A valine near the N terminus of the target, the energy transducer TonB from Betaproteobacteria, lay against two helices of a 69-residue minibinder. All structures and binding effects described here were computed, and none was measured.

Target sequence: MVDAANCAKPDYPRNAQRNGDTGTVTLALLIGTDGRVADSKVEKSSGFRELDRAAQVGLGLCRFKPATIDGVPQQSWTRMQYLWSLDE

Starting binder: LKFALVRFLGMSDEDWDKAYEAFEKIVEEKGDKLSPEELAERFKEEEEKKGNQNAENLATVFLMMYDAQ

Structure prediction before any mutation:
Amino acid sequence: MVDAANCAKPDYPRNAQRNGDTGTVTLALLIGTDGRVADSKVEKSSGFRELDRAAQVGLGLCRFKPATIDGVPQQSWTRMQYLWSLDE
Amino acid sequence: LKFALVRFLGMSDEDWDKAYEAFEKIVEEKGDKLSPEELAERFKEEEEKKGNQNAENLATVFLMMYDAQ
């Protein structure tokens, strides 16, 4: 079964939630050979530093299958957009 | 309606779009009957049958995106 624990949604920062701050952040995530996020960069800000940082921290906890070349795990960069929304 | 654009080694933007459309179709057909986890598992199983080696990672991302809404 696909396990939600592999990648849970980031927690909404309390101040941003209270202020009604929303937006889409674009991150580059470096997926290590063990499937963990080894590094991250904000490629496009949501417009709010607190939301950008929360996405980096939260999505940085995710586990993915690493890329392979000839069956050998490789580090790779991937790009992810995350929408901070208060509608649900 | 928001996409996580995830570039795994060897995956094109076209392949991403097709996978997302496949997930959305499962949601449209079964979203009122299945949990988010069950929808993502159904997607993974169908993509694995097609030989999609990215099926598990895509299902993980789609589940996270679906719950975030």

That valine, target V2, contacted binder A40 and K44 in helix 2 and A59 and L63 in helix 3. Helix 3 also reached target loop residues C7 to K9, F64 and K65. Each variant was made from, and compared with, the best design at that point, termed the template. All mutations were in the binder.

## Variant 1

A59→G was predicted to be deleterious. The alanine in helix 3 had packed against target V2, and with glycine no reliable complex was obtained. Losing the methyl group probably removed a hydrophobic contact and may have loosened the helix.

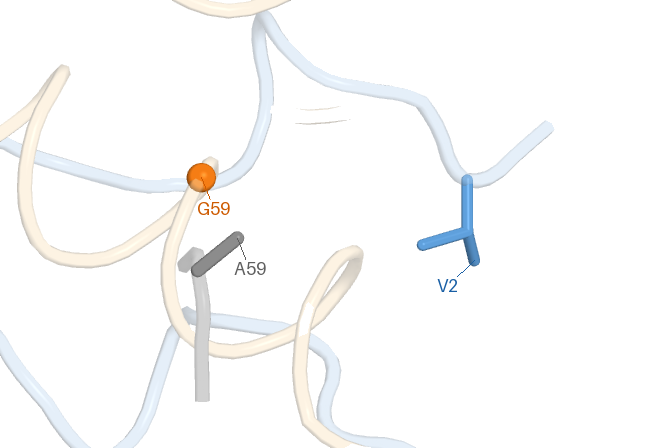
A59→G beside target V2, with the old side chain in gray, the new in orange and the target in blue. Here and below, any dashes link polar atoms that lie close in one sampled model; the text goes by what most predictions agree on, which may be fewer bonds.

## Variant 2

The calculation disfavored A4→Y. This binder loop alanine had made no persistent target contact, yet the variant could not be placed with confidence. No lost contact explained the result, although an aromatic ring may have been too bulky here.

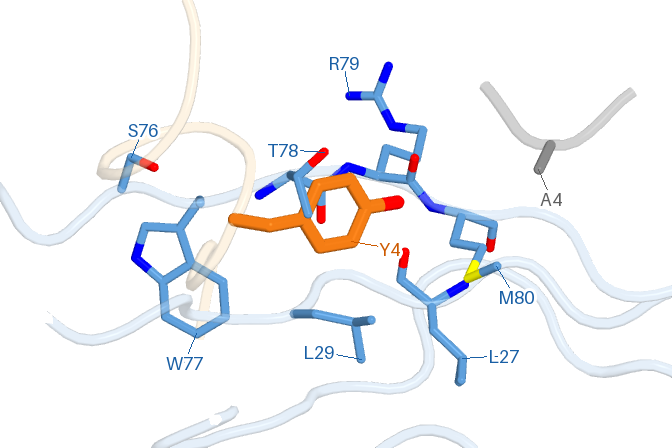
A4→Y superposed on the template's pose, near target L27, L29 and S76 to M80.

## Variant 3

N57→W with V61→D was predicted to destabilize the complex. In helix 3, N57 had rested against target F64 and hydrogen-bonded to the K65 backbone, while binder V61 grazed the same phenylalanine. The variant's binding mode was unresolved. Either losing the hydrogen bond or placing a charge beside an aromatic ring could have been responsible.

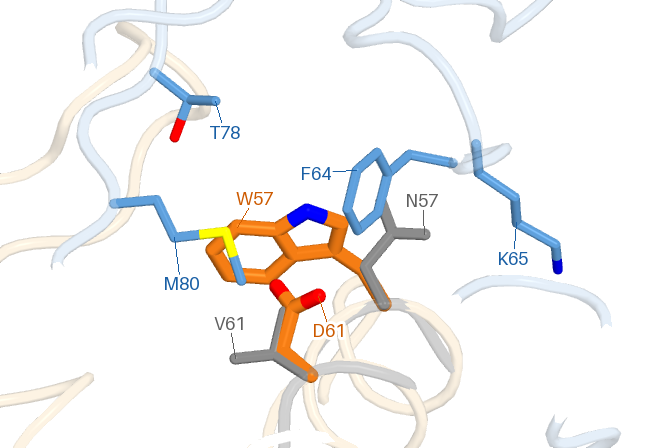
N57→W and V61→D superposed on the template's pose, near target F64, K65, T78 and M80.

## Variant 4

A59→N was disfavored by the calculation. Alanine's contact with target V2 gave way to an uncertain arrangement. Since glycine had also fared worse, the position appeared to suit a small, nonpolar, helix-forming residue.

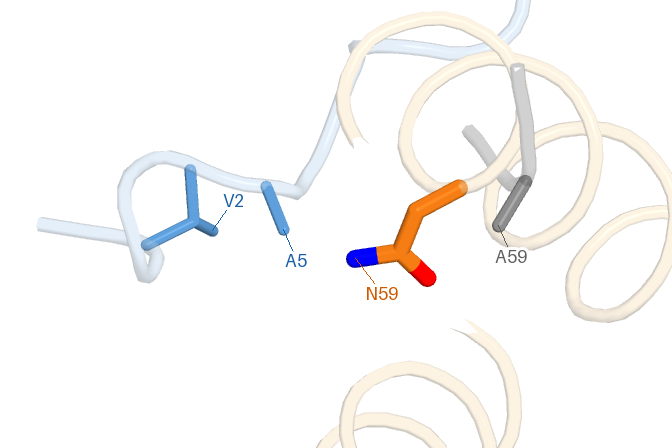
A59→N with target V2 and A5.

## Variant 5

A deleterious effect was predicted for A40→Q. This helix 2 alanine had also lain against target V2, and the variant yielded no dependable pose. The longer, polar glutamine may have crowded the space occupied by the valine.

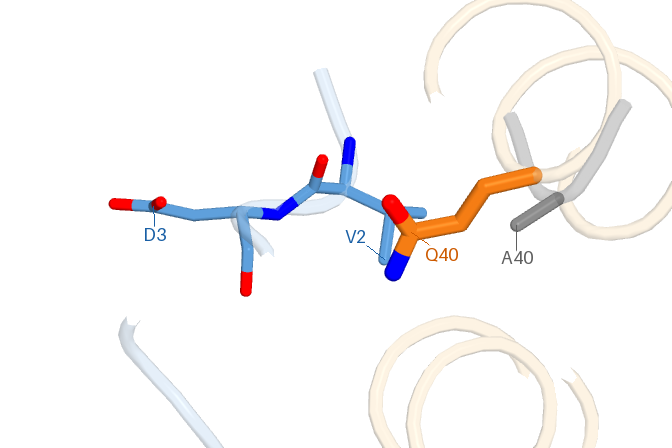
A40→Q superposed on the template's pose, beside target V2 and D3.

## Variant 6

E41→K was predicted to destabilize the complex. The helix 2 glutamate had packed against target M1 and hydrogen-bonded to the V2 backbone, whereas the variant had no well-defined placement. Lysine's side chain cannot accept a hydrogen bond, which plausibly cost the binder this hold on the target's N terminus.

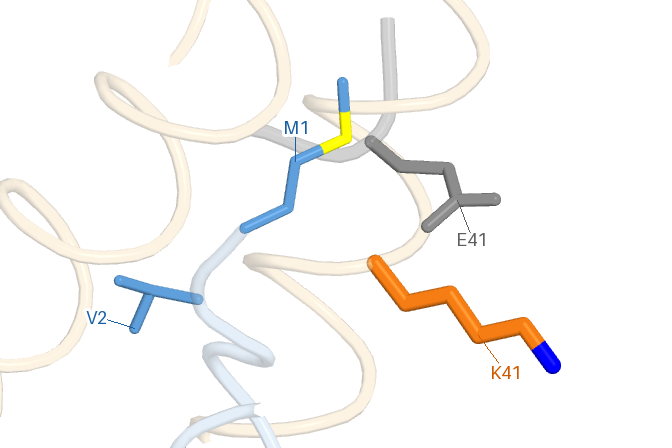
E41→K with target M1 and V2.

## Variant 7

G10→D was predicted to be strongly beneficial. The loop glycine had lacked a steady partner, but aspartate packed against T78 in a target strand. The added side chain probably helped fix the loop there, its carboxylate suiting the polar threonine. This variant became the template.

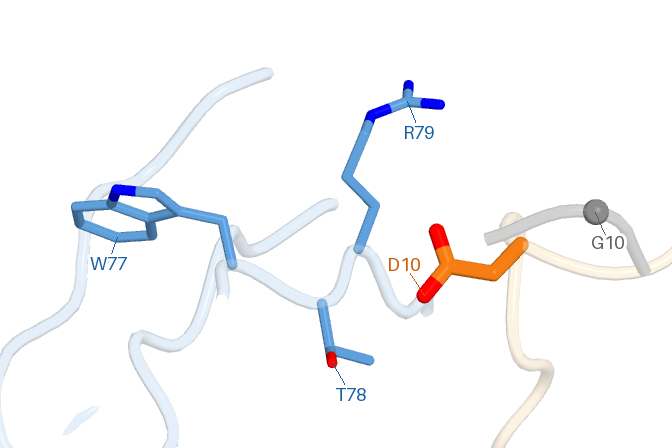
G10→D near target W77, T78 and R79, with the previous binder superposed on the new pose.

## Variant 8

The calculation favored D67→Q, near the end of helix 3. Both side chains only brushed target A4, so the contacts did not explain the gain. Removing a negative charge from the helix's C-terminal end may have steadied it. Q67 was carried forward alongside D10.

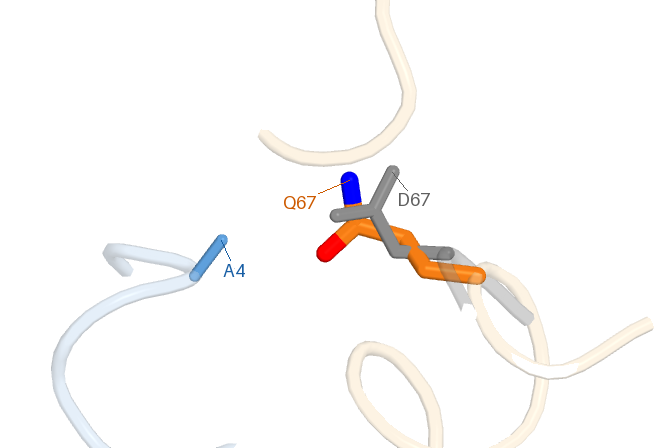
D67→Q with target A4.

## Variant 9

V6→N was predicted to be strongly deleterious. Valine, in the binder's strand, had packed against target Y82, and no credible complex emerged without it. Asparagine is polar and a poorer strand former, so both packing and backbone geometry may have suffered.

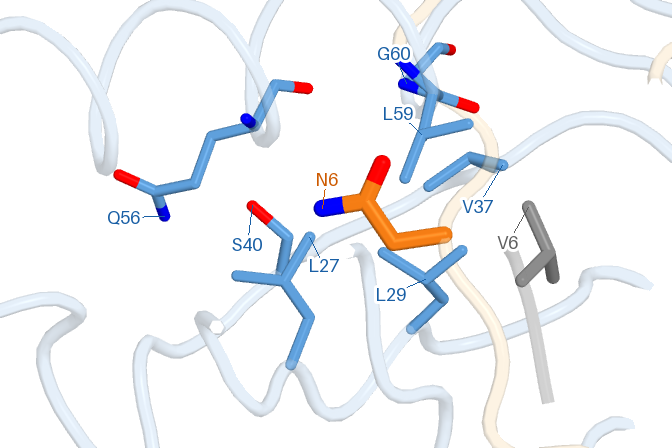
V6→N superposed on the template's pose, with target residues including L27, L29 and L59.

## Variant 10

T60→E was heavily disfavored by the calculation. From helix 3, threonine had lightly touched target V2, N6, C7, R63 and F64; with glutamate, the binder's position became uncertain. These surroundings suggested an enclosed space ill suited to a long, charged side chain.

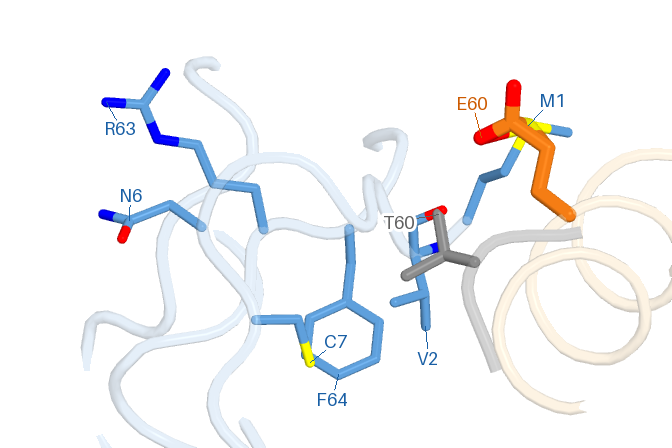
T60→E among target M1, V2, N6, C7, R63 and F64.

## Variant 11

L9→I was predicted to destabilize the complex greatly. The loop leucine had formed a main-chain hydrogen bond with target R79 and packed against R79 and Q81. Despite similar hydrophobicity, isoleucine gave no reliable pose. Branching next to the backbone may have disturbed this close fit.

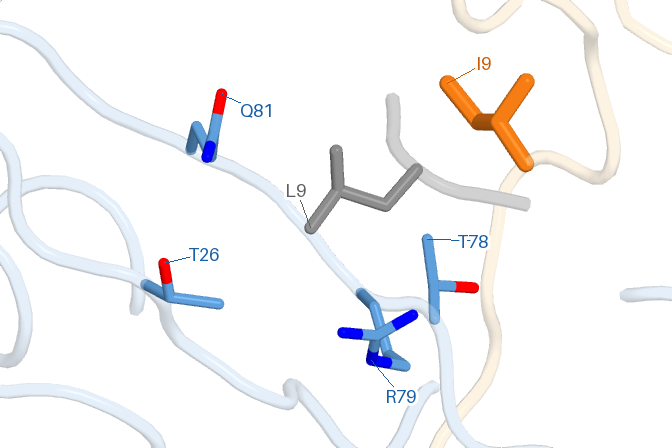
L9→I superposed on the template's pose, near target T26, T78, R79 and Q81.

## Variant 12

The calculation strongly disfavored R7→W. This binder strand residue had paired with target Q81 through a backbone hydrogen bond, and the variant's placement was unresolved. Tryptophan could in principle form the same bond, so the contact alone did not explain the loss; added bulk or lost charge might.

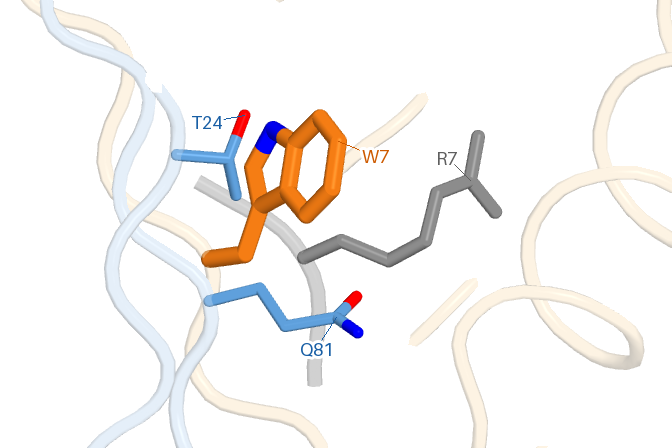
R7→W with target T24 and Q81.

## Variant 13

A large deleterious effect was predicted for M64→K. The helix 3 methionine had lain along target C7, A8 and K9, whereas the variant gave no convincing complex. Lysine would probably bring a charge into a largely nonpolar contact, close to the like charge of target K9.

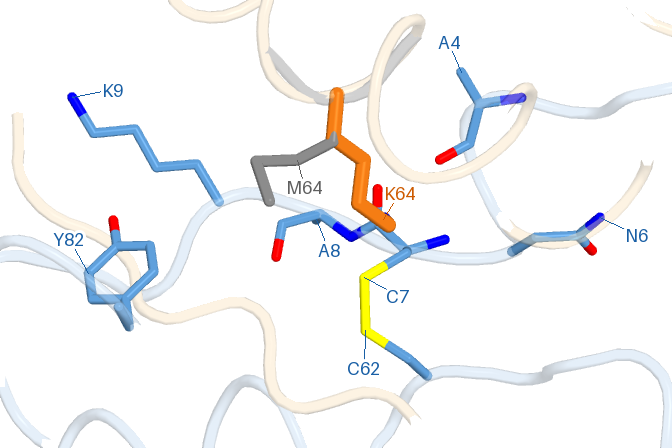
M64→K superposed on the template's pose, with target residues including C7, A8, K9 and Y82.

## Variant 14

Together, A59→I and M64→W were predicted to be highly deleterious. The original residues had contacted target V2 and C7 to K9, respectively, and the double mutant could not be positioned reliably. Both replacements were hydrophobic but larger, suggesting overpacking, although their effects could not be separated.

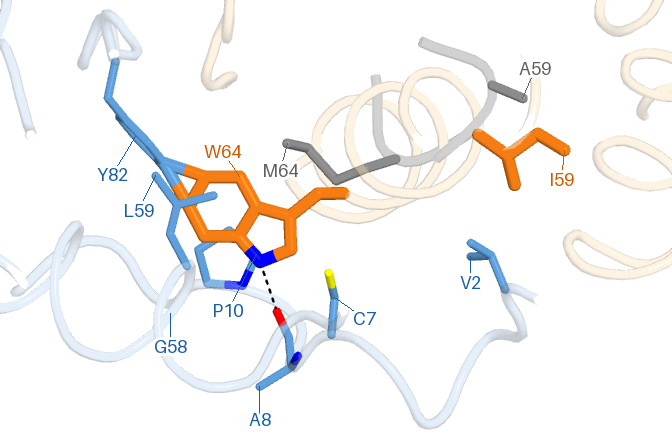
A59→I and M64→W with target residues including V2, C7, A8 and Y82.

## Variant 15

E37→K with E41→M, both in helix 2, was predicted to destabilize the complex severely. Binder E37 had packed against target D3 and A4 despite the aspartate's like charge, whereas K37 only skimmed D3. Binder M41 kept neither the contact with target M1 nor the hydrogen bond to V2. Packing was also lost between binder A40 and target V2, and between binder N57 and target K65. Any relief of repulsion was apparently outweighed, though neither mutation could be blamed alone.

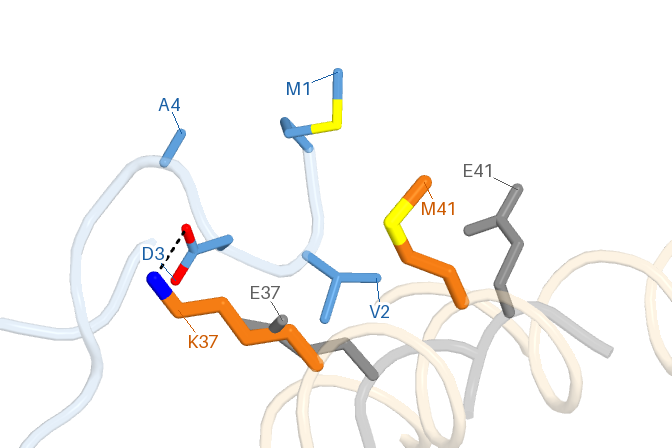
E37→K and E41→M with target M1 to A4.

## Variant 16

F8→P with Y20→I was predicted to be beneficial. The strand phenylalanine had packed against target M80, while proline only grazed R79 and M80. Binder position 20, in helix 1, had no steady target contact before or after. Elsewhere, binder L5 gained packing against target K9, and binder D10 now hydrogen-bonded to target T78 as well as resting against it. Proline may have preorganized this segment, but neither mutation was tested alone. Both entered the template.

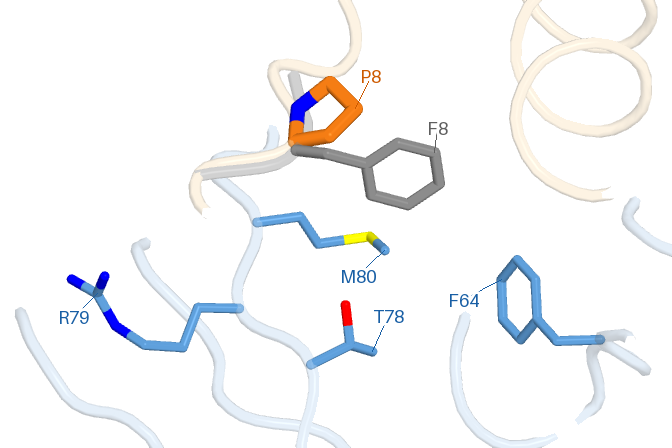
F8→P with target F64, T78, R79 and M80.

## Variant 17

E41→I with T60→N was strongly disfavored by the calculation. Binder E41 had held target M1 and V2, and binder T60 had sat lightly against target V2, N6, C7, R63 and F64. No trustworthy pose remained. Either mutation could have been responsible, since isoleucine lacks a side-chain hydrogen-bond acceptor and asparagine may fit the threonine's space poorly.

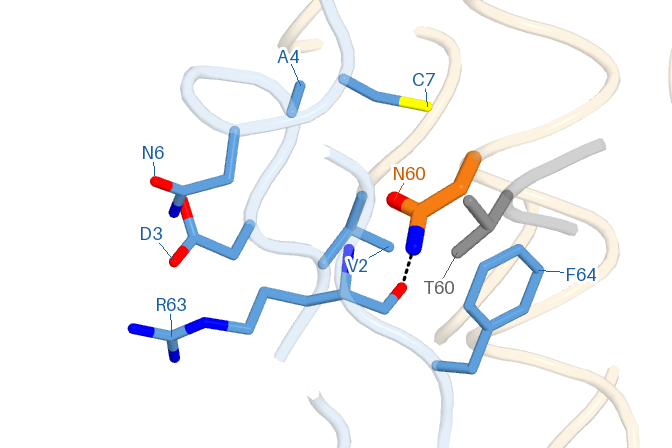
T60→N with target residues including V2, N6, C7, R63 and F64.

## Variant 18

L63→N was predicted to be strongly deleterious. The helix 3 leucine had covered target V2, D3 and A4, but asparagine made only glancing contact with V2 and A4. Binder K44 and A59 also lost their packing against target V2. New contacts from binder T60, M64 and A68 to target C7, L59 and K9, respectively, apparently did not compensate for loosening the enclosure around the valine.

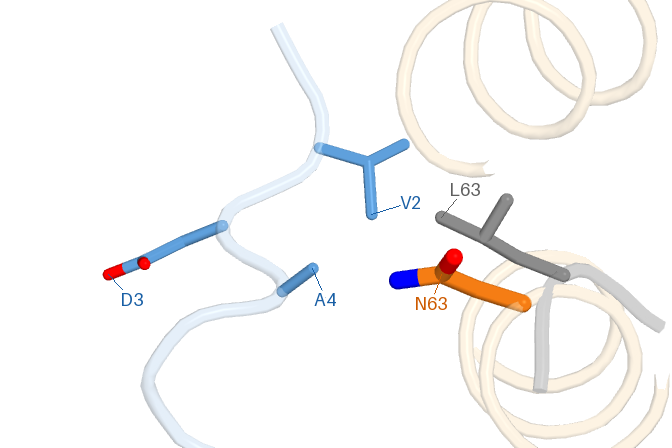
L63→N with target V2, D3 and A4.

## Final design and site preferences

The best design was variant 16, which carried F8→P, G10→D, Y20→I and D67→Q and was strongly favored over the starting binder by the calculation.

Final binder: LKFALVRPLDMSDEDWDKAIEAFEKIVEEKGDKLSPEELAERFKEEEEKKGNQNAENLATVFLMMYQAQ

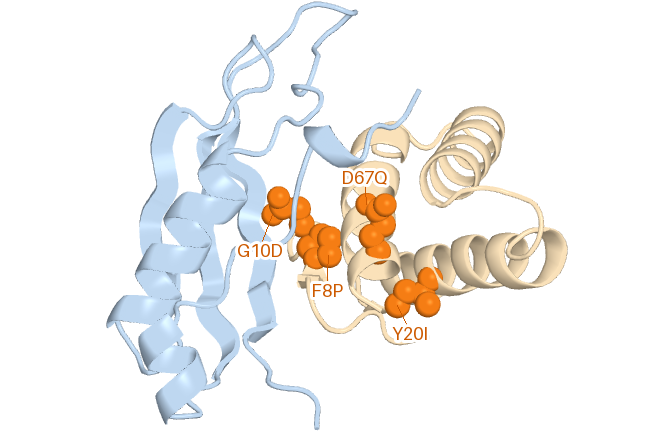
The final complex, with the target in pale blue, the binder in pale orange and side chains differing from the start as orange spheres.

At the target's N terminus, the predictions favored a close enclosure of V2, with small alanines at binder positions 40 and 59, a hydrophobic leucine at 63, K44 alongside, and a glutamate at 41 to hydrogen-bond to the target backbone. Along the neighboring target loops, they favored keeping the binder's compact T60, flexible nonpolar M64 and hydrogen-bonding N57, although the last was changed only in a pair.

Along the target strand from T78 to L83, the preferred model used backbone hydrogen bonds from binder L5, R7 and L9, hydrophobic packing from V6 and L9, and an aspartate at 10 to engage target T78. Binder Q67, and P8 together with I20, were also favored, for less certain reasons.

The calculations argued against added bulk around target V2, polar or charged replacements at binder positions 6, 63 and 64, and loss of the carboxylate at 41. They also disfavored large aromatics at binder positions 4 and 7, glycine at 59, glutamate at 60, and even isoleucine in place of leucine at 9.